Target, an IDEAL domain-containing protein: MNSKHGLSQGRLNAAKDYTRIFLENISRIELMYQLSLNKKVDGKEAENFIARHIKEIERDWERFKTYIEQRDDMRELD

Starting antibody Fv, with heavy chain (HC) and light chain (LC) each numbered sequentially: VH: EVQLVQSGAEVKKPGSSVKVSCKASGGTILGYTISWVRQAPGQGLEWMGGIMPYYGTANYAQKFQGRVTITADESTSTAYMELSSLRSEDTAVYYCARGEGRPSNLDSWGQGTLVTVSS VL: NFMLTQPHSVSESPGKTVTISCTRSSGSISGLFLYWYQQRPGSAPTTVIYRASDRPSGVPDRFSGSIDSSSNSASLTISGLKTEDEADYYCQSVDDNGTIYVFGGGTKLTVL

Predicted structure:
């Protein structure tokens, strides 16, 4: 079913999940950055951790953008 | 590169408690989560709970609430799981696993610790 | 809370394709929080799929994952089956708050 504005509670709940994930991943990047500055974590380990989380944010952004641009009557399999 | 090494197998009587350790080497536990997952003989994986060592906050599966305590010691890079009021159905292999925080996969697993509860 | 339901066992011949399902009992299944693990006898589990469809480094591309929102399920597909793929497979997700982890019951894959 397609509403007048293409929204559903399910789509809105998914959008909220993405924004929460973005904030949480940035918060973990910040934590690891601070641990590295305080020499509680090896610098190379911190760099790898941060790089992986940046990649996750990038991937989540692409999925979020694709999800928001699709209408409810489009197949999720594409 | 991180290795999670767990304490050795234990044999326990019903009603007692067990404390299993999980030491990280070649990496840190700070900035990560440490989860405890058990597996009874011939059965599937069962998440018991987890901790974020930096914050000291632990979360537990409802089934284990009140019987399990998960802690971490930053200075030794070691997490602990203590299960009390043991029963025969608690006989299982207990794994620790490290995750990257944000509810993500468990990317590094310890070798497992067999706990046998026999009357 | 919710359950993740998997078939108890599946079997298929070498070279063929198998699909293992993982159905969420309540609430909507989310690709952001869907993971697949392989466990060989006597070993700890290892990740073969995370975020429903992504492969960790070192996992062969014959392992793939997908989500079907209409059936509220995820699928792990293994093509070109090899005898080394014989293992138990678990899906795993988290509750809406991201604090409670839930494993599926597990699927024993036999390669005949």
């Amino acid at each position: 079913m397609n509403s007048k504005h293409g929204l559903s509670q399910g789509r809105l709940n998914a959008a909220k999940d993405y924004t929460r994930i973005f904030l949480e991943n940035i918060s973990r990047i910040e934590l690891m950055y601070q641990l590295s500055l305080n020499k509680k974590v090896d610098g190379k380990e911190a760099e790898n951790f941060i790089a992986r989380h940046i990649k996750e944010i990038e991937r989540d952004w692409e999925r979020f953008k694709t999800y928001i641009e699709q209408r409810d009557d489009m197949r999720e399999l594409d | 590169e991180v290795q999670l090494v767990q304490s050795g197998a234990e044999v326990k009587k019903p009603g007692s408690s067990v404390k299993v350790s999980c030491k990280a080497s070649g990496g840190t536990i700070l900035g990560y989560t440490i989860s405890w997952v058990r597996q009874a003989p011939g059965q599937g994986l069962e998440w018991m709970g987890g901790i974020m060592p930096y914050y000291g906050t632990a979360n537990y599966a409802q089934k284990f609430q009140g019987r399990v305590t998960i802690t971490a010691d930053e200075s030794t890079s070691t997490a602990y799981m203590e299960l009390s009021s043991l029963r025969s159905e608690d006989t299982a292999v207990y794994y620790c696993a490290r995750g990257e925080g944000r509810p993500s996969n468990l990317d590094s697993w310890g070798q497992g610790t067999l706990v046998t509860v026999s009357s | 809370n919710f359950m993740l339901t998997q078939p108890h066992s599946v079997s298929e011949s070498p070279g063929k394709t198998v699909t293992i399902s993982c159905t969420r009992s309540s609430g909507s299944i989310s690709g952001l929080f869907l993971y697949w693990y392989q466990q060989r006898p006597g070993s700890a589990p290892t990740t073969v799929i995370y975020r429903a469809s992504d492969r960790p480094s070192g996992v062969p591309d014959r392992f793939s994952g997908s989500i079907d929102s209409s059936s509220n399920s995820a699928s792990l597909t293994i093509s070109g089956l090899k005898t080394e793929d014989e293992a138990d497979y678990y899906c795993q997700s988290v509750d809406d708050n991201g604090t409670i982890y839930v494993f599926g019951g597990g699927t024993k894959l036999t390669v005949l």

All structures and binding effects described here are computed predictions, not laboratory measurements.

## Round 1: HC E100D

HC E100D shortens a CDR-H3 glutamate that forms a salt bridge with target R52 and rests against target H53. The modelled interaction is essentially unchanged, so the starting design remains the incumbent. Aspartate keeps both contacts and adds a backbone hydrogen bond with H53, which suggests that either length of acid can serve here.

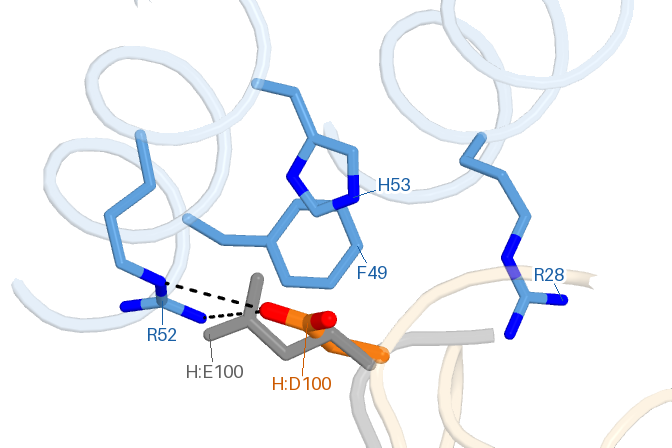
HC E100D, with the old side chain in gray, the new one in orange and target R28, F49, R52 and H53 in blue. These views use one predicted model apiece and draw its polar contacts as dashes; the text counts only contacts that most of the models share.

## Round 2: HC R102L

HC R102L puts leucine in place of a CDR-H3 arginine that pairs with target E24 but also lies near the positive charge of target R20. The design ranks about level with the incumbent and is not kept. Leucine only grazes target E24 and R28. Losing an attraction and a repulsion together may leave little net change.

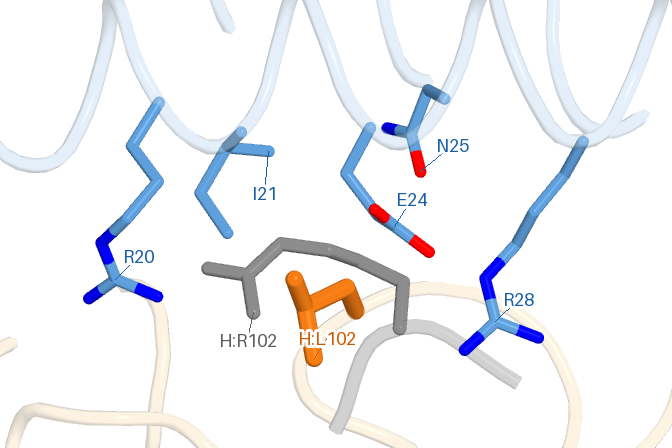
HC R102L beside target R20, I21, E24, N25 and R28.

## Round 3: HC T28H

In CDR-H1, HC T28H replaces a threonine that lies against target V41 and E45 and shares a backbone hydrogen bond with E45. This is predicted to destabilize the complex, and threonine stays. The variant cannot be placed reliably, so its contacts offer no explanation, though the imidazole ring may be too bulky this close to the target.

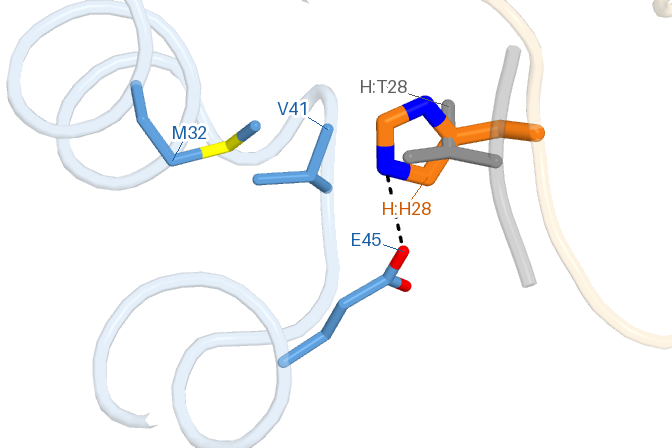
HC T28H with target M32, V41 and E45.

## Round 4: LC L32K

LC L32K introduces a positive charge in CDR-L1, where leucine leans on the ring of target Y18. The variant is predicted to bind more weakly and is dropped. Its geometry is uncertain, but a plausible cost is that lysine must give up some surrounding water to occupy a nonpolar contact.

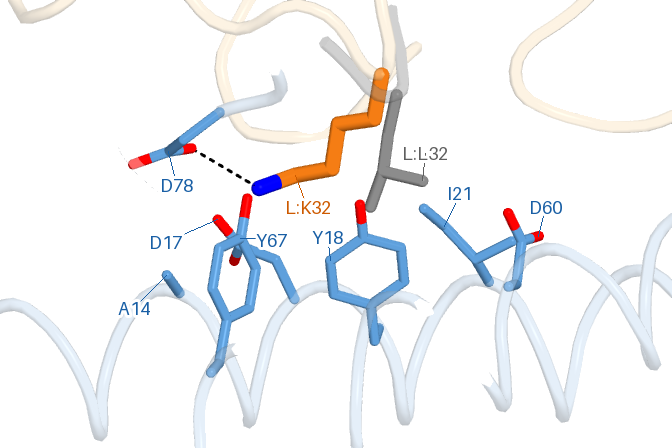
LC L32K among target residues including A14, D17, Y18 and I21.

## Round 5: HC Y32Q

HC Y32Q exchanges a CDR-H1 tyrosine, which sits against target F49, for glutamine. The modelled interaction gets much weaker, and the incumbent stands. No dependable structure shows what glutamine does. A flexible, polar amide probably cannot reproduce the broad contact that an aromatic ring makes with phenylalanine.

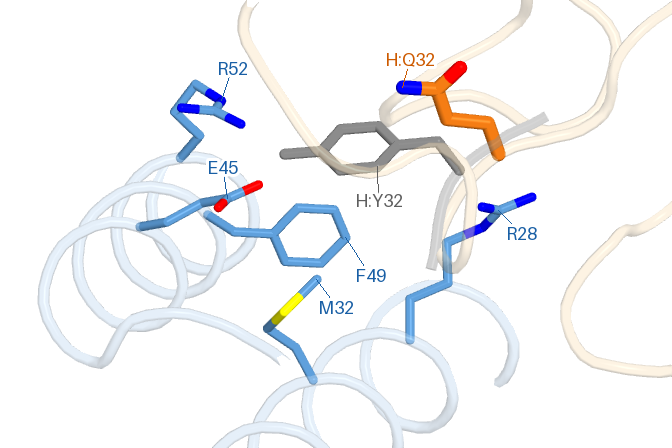
HC Y32Q with target R28, M32, E45, F49 and R52.

## Round 6: LC S53Y

LC S53Y places a large ring in CDR-L2, where serine makes only glancing contact with target R63. The replacement is predicted to be harmless but brings no gain, so it is left out. Tyrosine engages R63 no more closely. Nearby, LC R51 loses its unfavorable proximity to target R59, while LC D54 loses its packing against that residue. The position seems too peripheral for the extra bulk to matter.

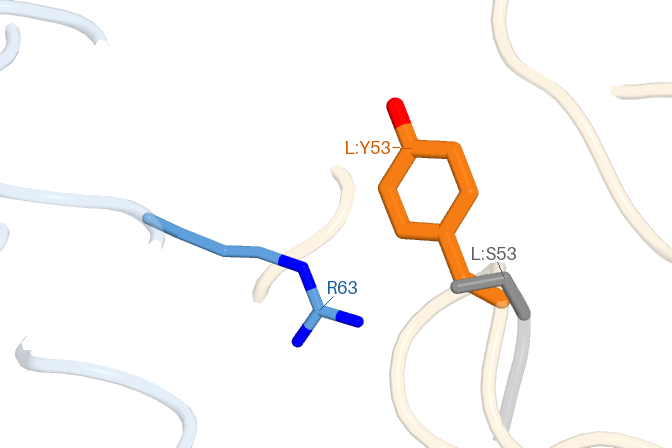
LC S53Y next to target R63.

## Round 7: LC L32V

LC L32V trades the CDR-L1 leucine that contacts target Y18 for a shorter, branched side chain. The ranking hardly moves, and leucine is retained. Valine meets target D17, Y18 and I21. Elsewhere, LC R51 gains contact with I21 and is no longer close to target R59, while HC Y55 and LC D54 lose packing against target L31 and R59, respectively. Taken with the lysine result, this suggests that nonpolar character matters more here than exact size.

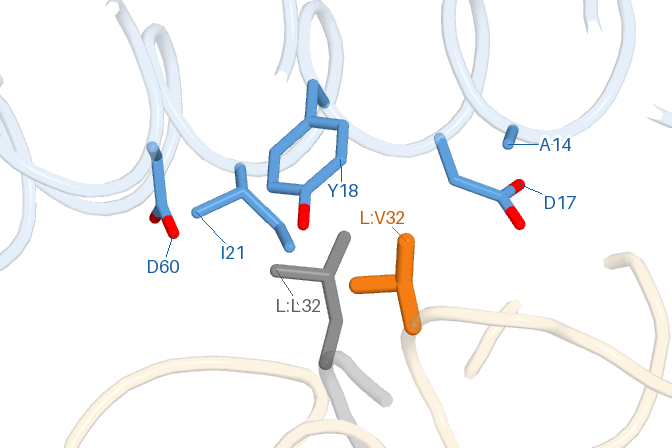
LC L32V with target A14, D17, Y18, I21 and D60.

## Round 8: LC F33I

The neighboring CDR-L1 phenylalanine lies against target I21, and LC F33I makes it aliphatic. The design ranks worse and is set aside. Its contacts are too uncertain to interpret. Since isoleucine is also hydrophobic, the reach or flat face of the ring may be what this position needs.

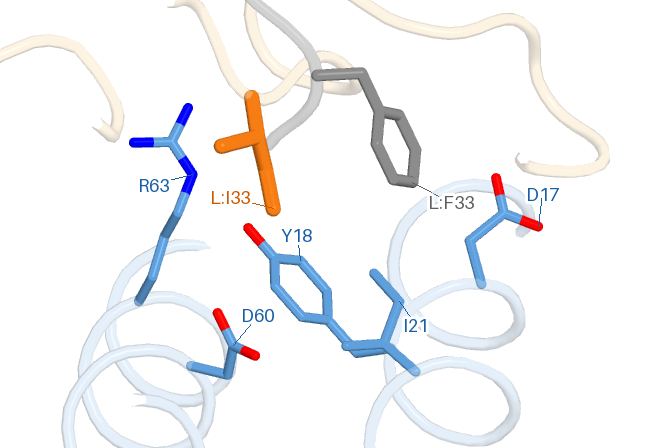
LC F33I with target D17, Y18, I21, D60 and R63.

## Round 9: HC G27D

HC G27D adds an acidic side chain to a CDR-H1 glycine that just brushes target E45. The replacement is predicted to be harmful, so glycine remains. No trustworthy arrangement emerges for the variant. Repulsion from E45 is one possible cause, and the loss of glycine's backbone freedom is another.

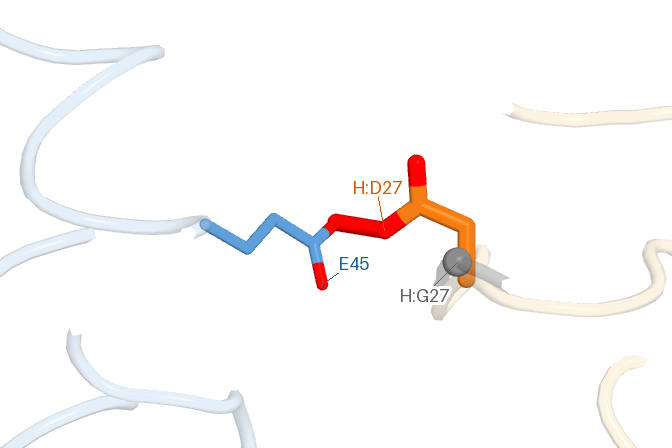
HC G27D beside target E45.

## Round 10: HC L30Y

HC L30Y substitutes tyrosine for the CDR-H1 leucine that nestles against target L35. Predicted binding is weaker than the incumbent's, and the replacement is discarded. With the placement in doubt, the cause is unclear, but a longer, rigid ring with a polar tip may fit poorly where leucine meets leucine.

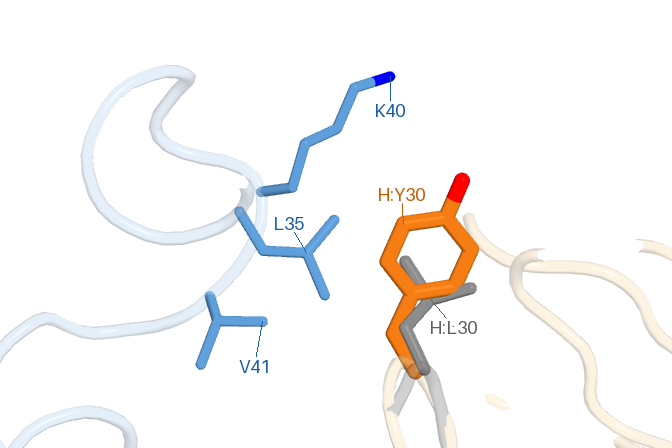
HC L30Y with target L35, K40 and V41.

## Round 11: HC T28S

HC T28S removes a methyl group from the CDR-H1 threonine that contacts target V41 and E45 and has a backbone hydrogen bond with E45. It is predicted to stabilize the complex, and this design becomes the incumbent.

Serine keeps the hydrogen bond and gives up the packing. Meanwhile, HC Y32 gains a hydrogen bond to E45, and LC R51 no longer sits near the like charge of target R59. A smaller residue may let CDR-H1 settle more favorably around E45, which would also fit the poorer result with histidine. The change at R59 is unlikely to be enough alone, since it also appears in rounds with no gain.

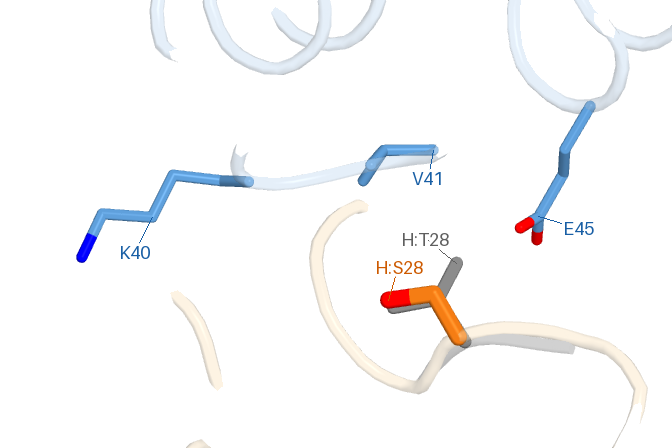
HC T28S with target K40, V41 and E45.

## Round 12: HC G31F

On the incumbent carrying HC S28, HC G31F adds a phenyl ring at a CDR-H1 glycine in light contact with target L31, M32, L35 and F49. The design ranks far worse and goes no further. There is no reliable picture of the resulting complex. Although these neighbors are hydrophobic, there may be no room for a ring, with glycine allowing the loop to approach the target's helices closely.

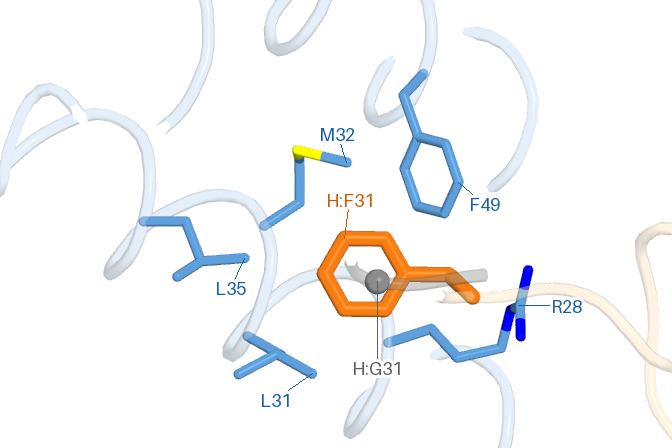
HC G31F among target R28, L31, M32, L35 and F49.

## Round 13: HC E100R

HC E100R reverses a charge in CDR-H3. In the incumbent, the glutamate forms a salt bridge with target R52, lies against target F49 and H53, and has a backbone hydrogen bond with target R28. The modelled interaction gets weaker, so glutamate is kept.

Arginine runs alongside F49, R52 and H53 and reaches target E56 for a salt bridge. Its backbone bond with R28 is absent, although HC Y55 gains a hydrogen bond to that residue. The new contacts apparently fail to make up for turning an attraction to R52 into a repulsion. The tolerance of aspartate likewise points to a preference for negative charge.

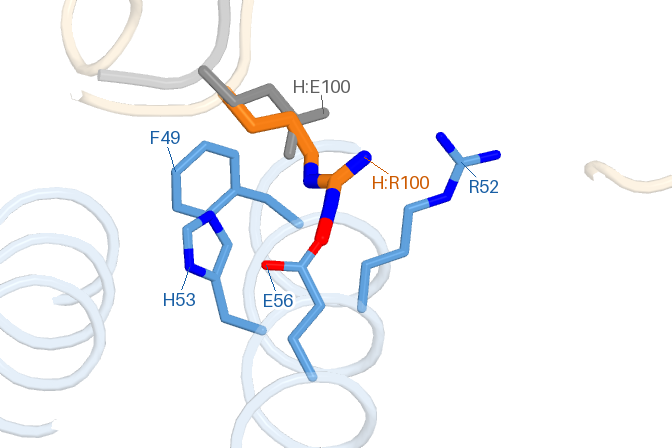
HC E100R with target F49, R52, H53 and E56.

## Round 14: HC R102Y

HC R102Y replaces the CDR-H3 arginine whose contact in the current incumbent is a backbone hydrogen bond with target R28. The variant is predicted to bind more tightly and takes over as the incumbent, carrying HC T28S+R102Y.

Tyrosine spreads across target R20, I21, E24 and R28, hydrogen bonds to R20 and makes a backbone hydrogen bond with target N25. HC P103 now meets I21 and LC Y50 leans on target E56, while LC R51 loses its salt bridge to E56 and LC D54 its packing against target R59. The likely advantage is a broad ring that covers the helix surface and also offers a polar group. Removing the charge is probably insufficient, because leucine brings no gain, although that comparison is made without HC T28S.

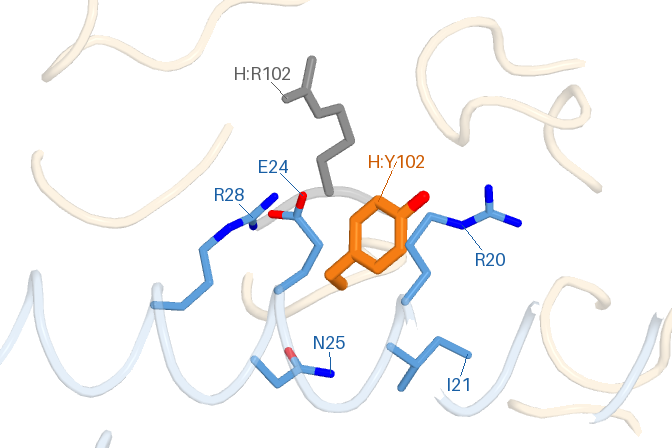
HC R102Y, with the old binder overlaid on the new pose, beside target R20, I21, E24, N25 and R28.

## Round 15: LC D96E

LC D96E lengthens a CDR-L3 aspartate that shares a backbone hydrogen bond with target R20. Predicted stability stays about the same, and the replacement is not adopted. Glutamate preserves that bond and adds nothing new, consistent with a contact that depends little on side-chain length.

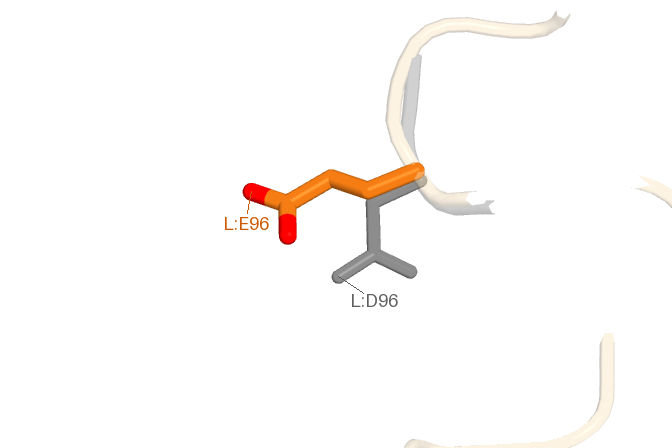
LC D96E, with no target residue near enough to be drawn.

## Round 16: HC Y32V

HC Y32V puts valine at the CDR-H1 tyrosine, which now contacts target M32 and F49 and hydrogen bonds to target E45. This is predicted to destabilize the complex severely, and the incumbent is unchanged.

Valine scarcely reaches F49, and the disturbance spreads. HC R98 loses its salt bridge with E45 and lies near the like charge of target R52. HC E74 loses its salt bridge with target K40, and HC Y55 its contact with target L31. As both a polar and a small nonpolar substitute fare badly, the tyrosine probably helps seat this whole side of the interface.

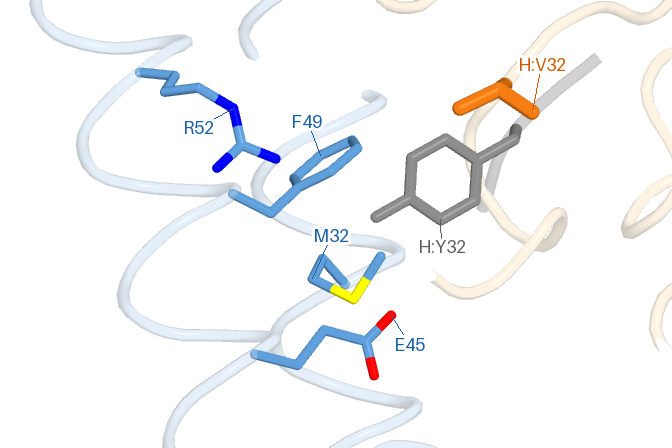
HC Y32V with target M32, E45, F49 and R52.

## The resulting design

The best design overall carries HC T28S+R102Y: VH: EVQLVQSGAEVKKPGSSVKVSCKASGGSILGYTISWVRQAPGQGLEWMGGIMPYYGTANYAQKFQGRVTITADESTSTAYMELSSLRSEDTAVYYCARGEGYPSNLDSWGQGTLVTVSS VL: NFMLTQPHSVSESPGKTVTISCTRSSGSISGLFLYWYQQRPGSAPTTVIYRASDRPSGVPDRFSGSIDSSSNSASLTISGLKTEDEADYYCQSVDDNGTIYVFGGGTKLTVL

It ranks far better than the starting design, and its interface is predicted with moderate confidence.

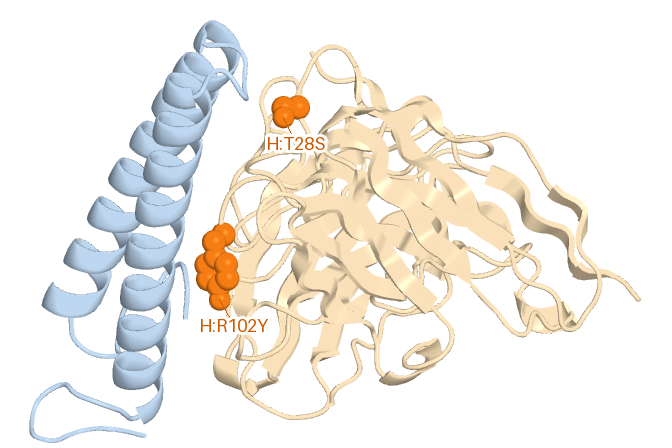
The whole final complex, with the target in pale blue, the binder in pale orange and the side chains of HC T28S+R102Y as orange spheres.

## What this target wants from a binder

The predictions favor aromatic side chains at particular points on this mostly helical surface. These are tyrosine at HC 32 against target M32, E45 and F49, tyrosine at HC 102 along the helix from target R20 to R28, and phenylalanine at LC 33 against target I21. They also favor an acid of either length at HC 100, facing target R52, and a nonpolar residue such as leucine or valine at LC 32, beside target Y18.

Around HC Y32, the preferred CDR-H1 is compact, with glycine at 27 and 31, serine at 28 and leucine at 30. The modelled interface also includes HC Y54 and Y55 against target L31, and salt bridges from HC R98 to target E45 and from LC R51 to target D60. No round replaces these residues, so their importance is untested.

The predictions argue against adding rings at HC 28, 30 or 31, even beside hydrophobic target residues, and against removing them at HC 32 or LC 33. They also disfavor an acid at HC 27 and a positive charge at HC 100 or LC 32. The largest predicted penalties come from replacing HC Y32 or putting phenylalanine at HC 31.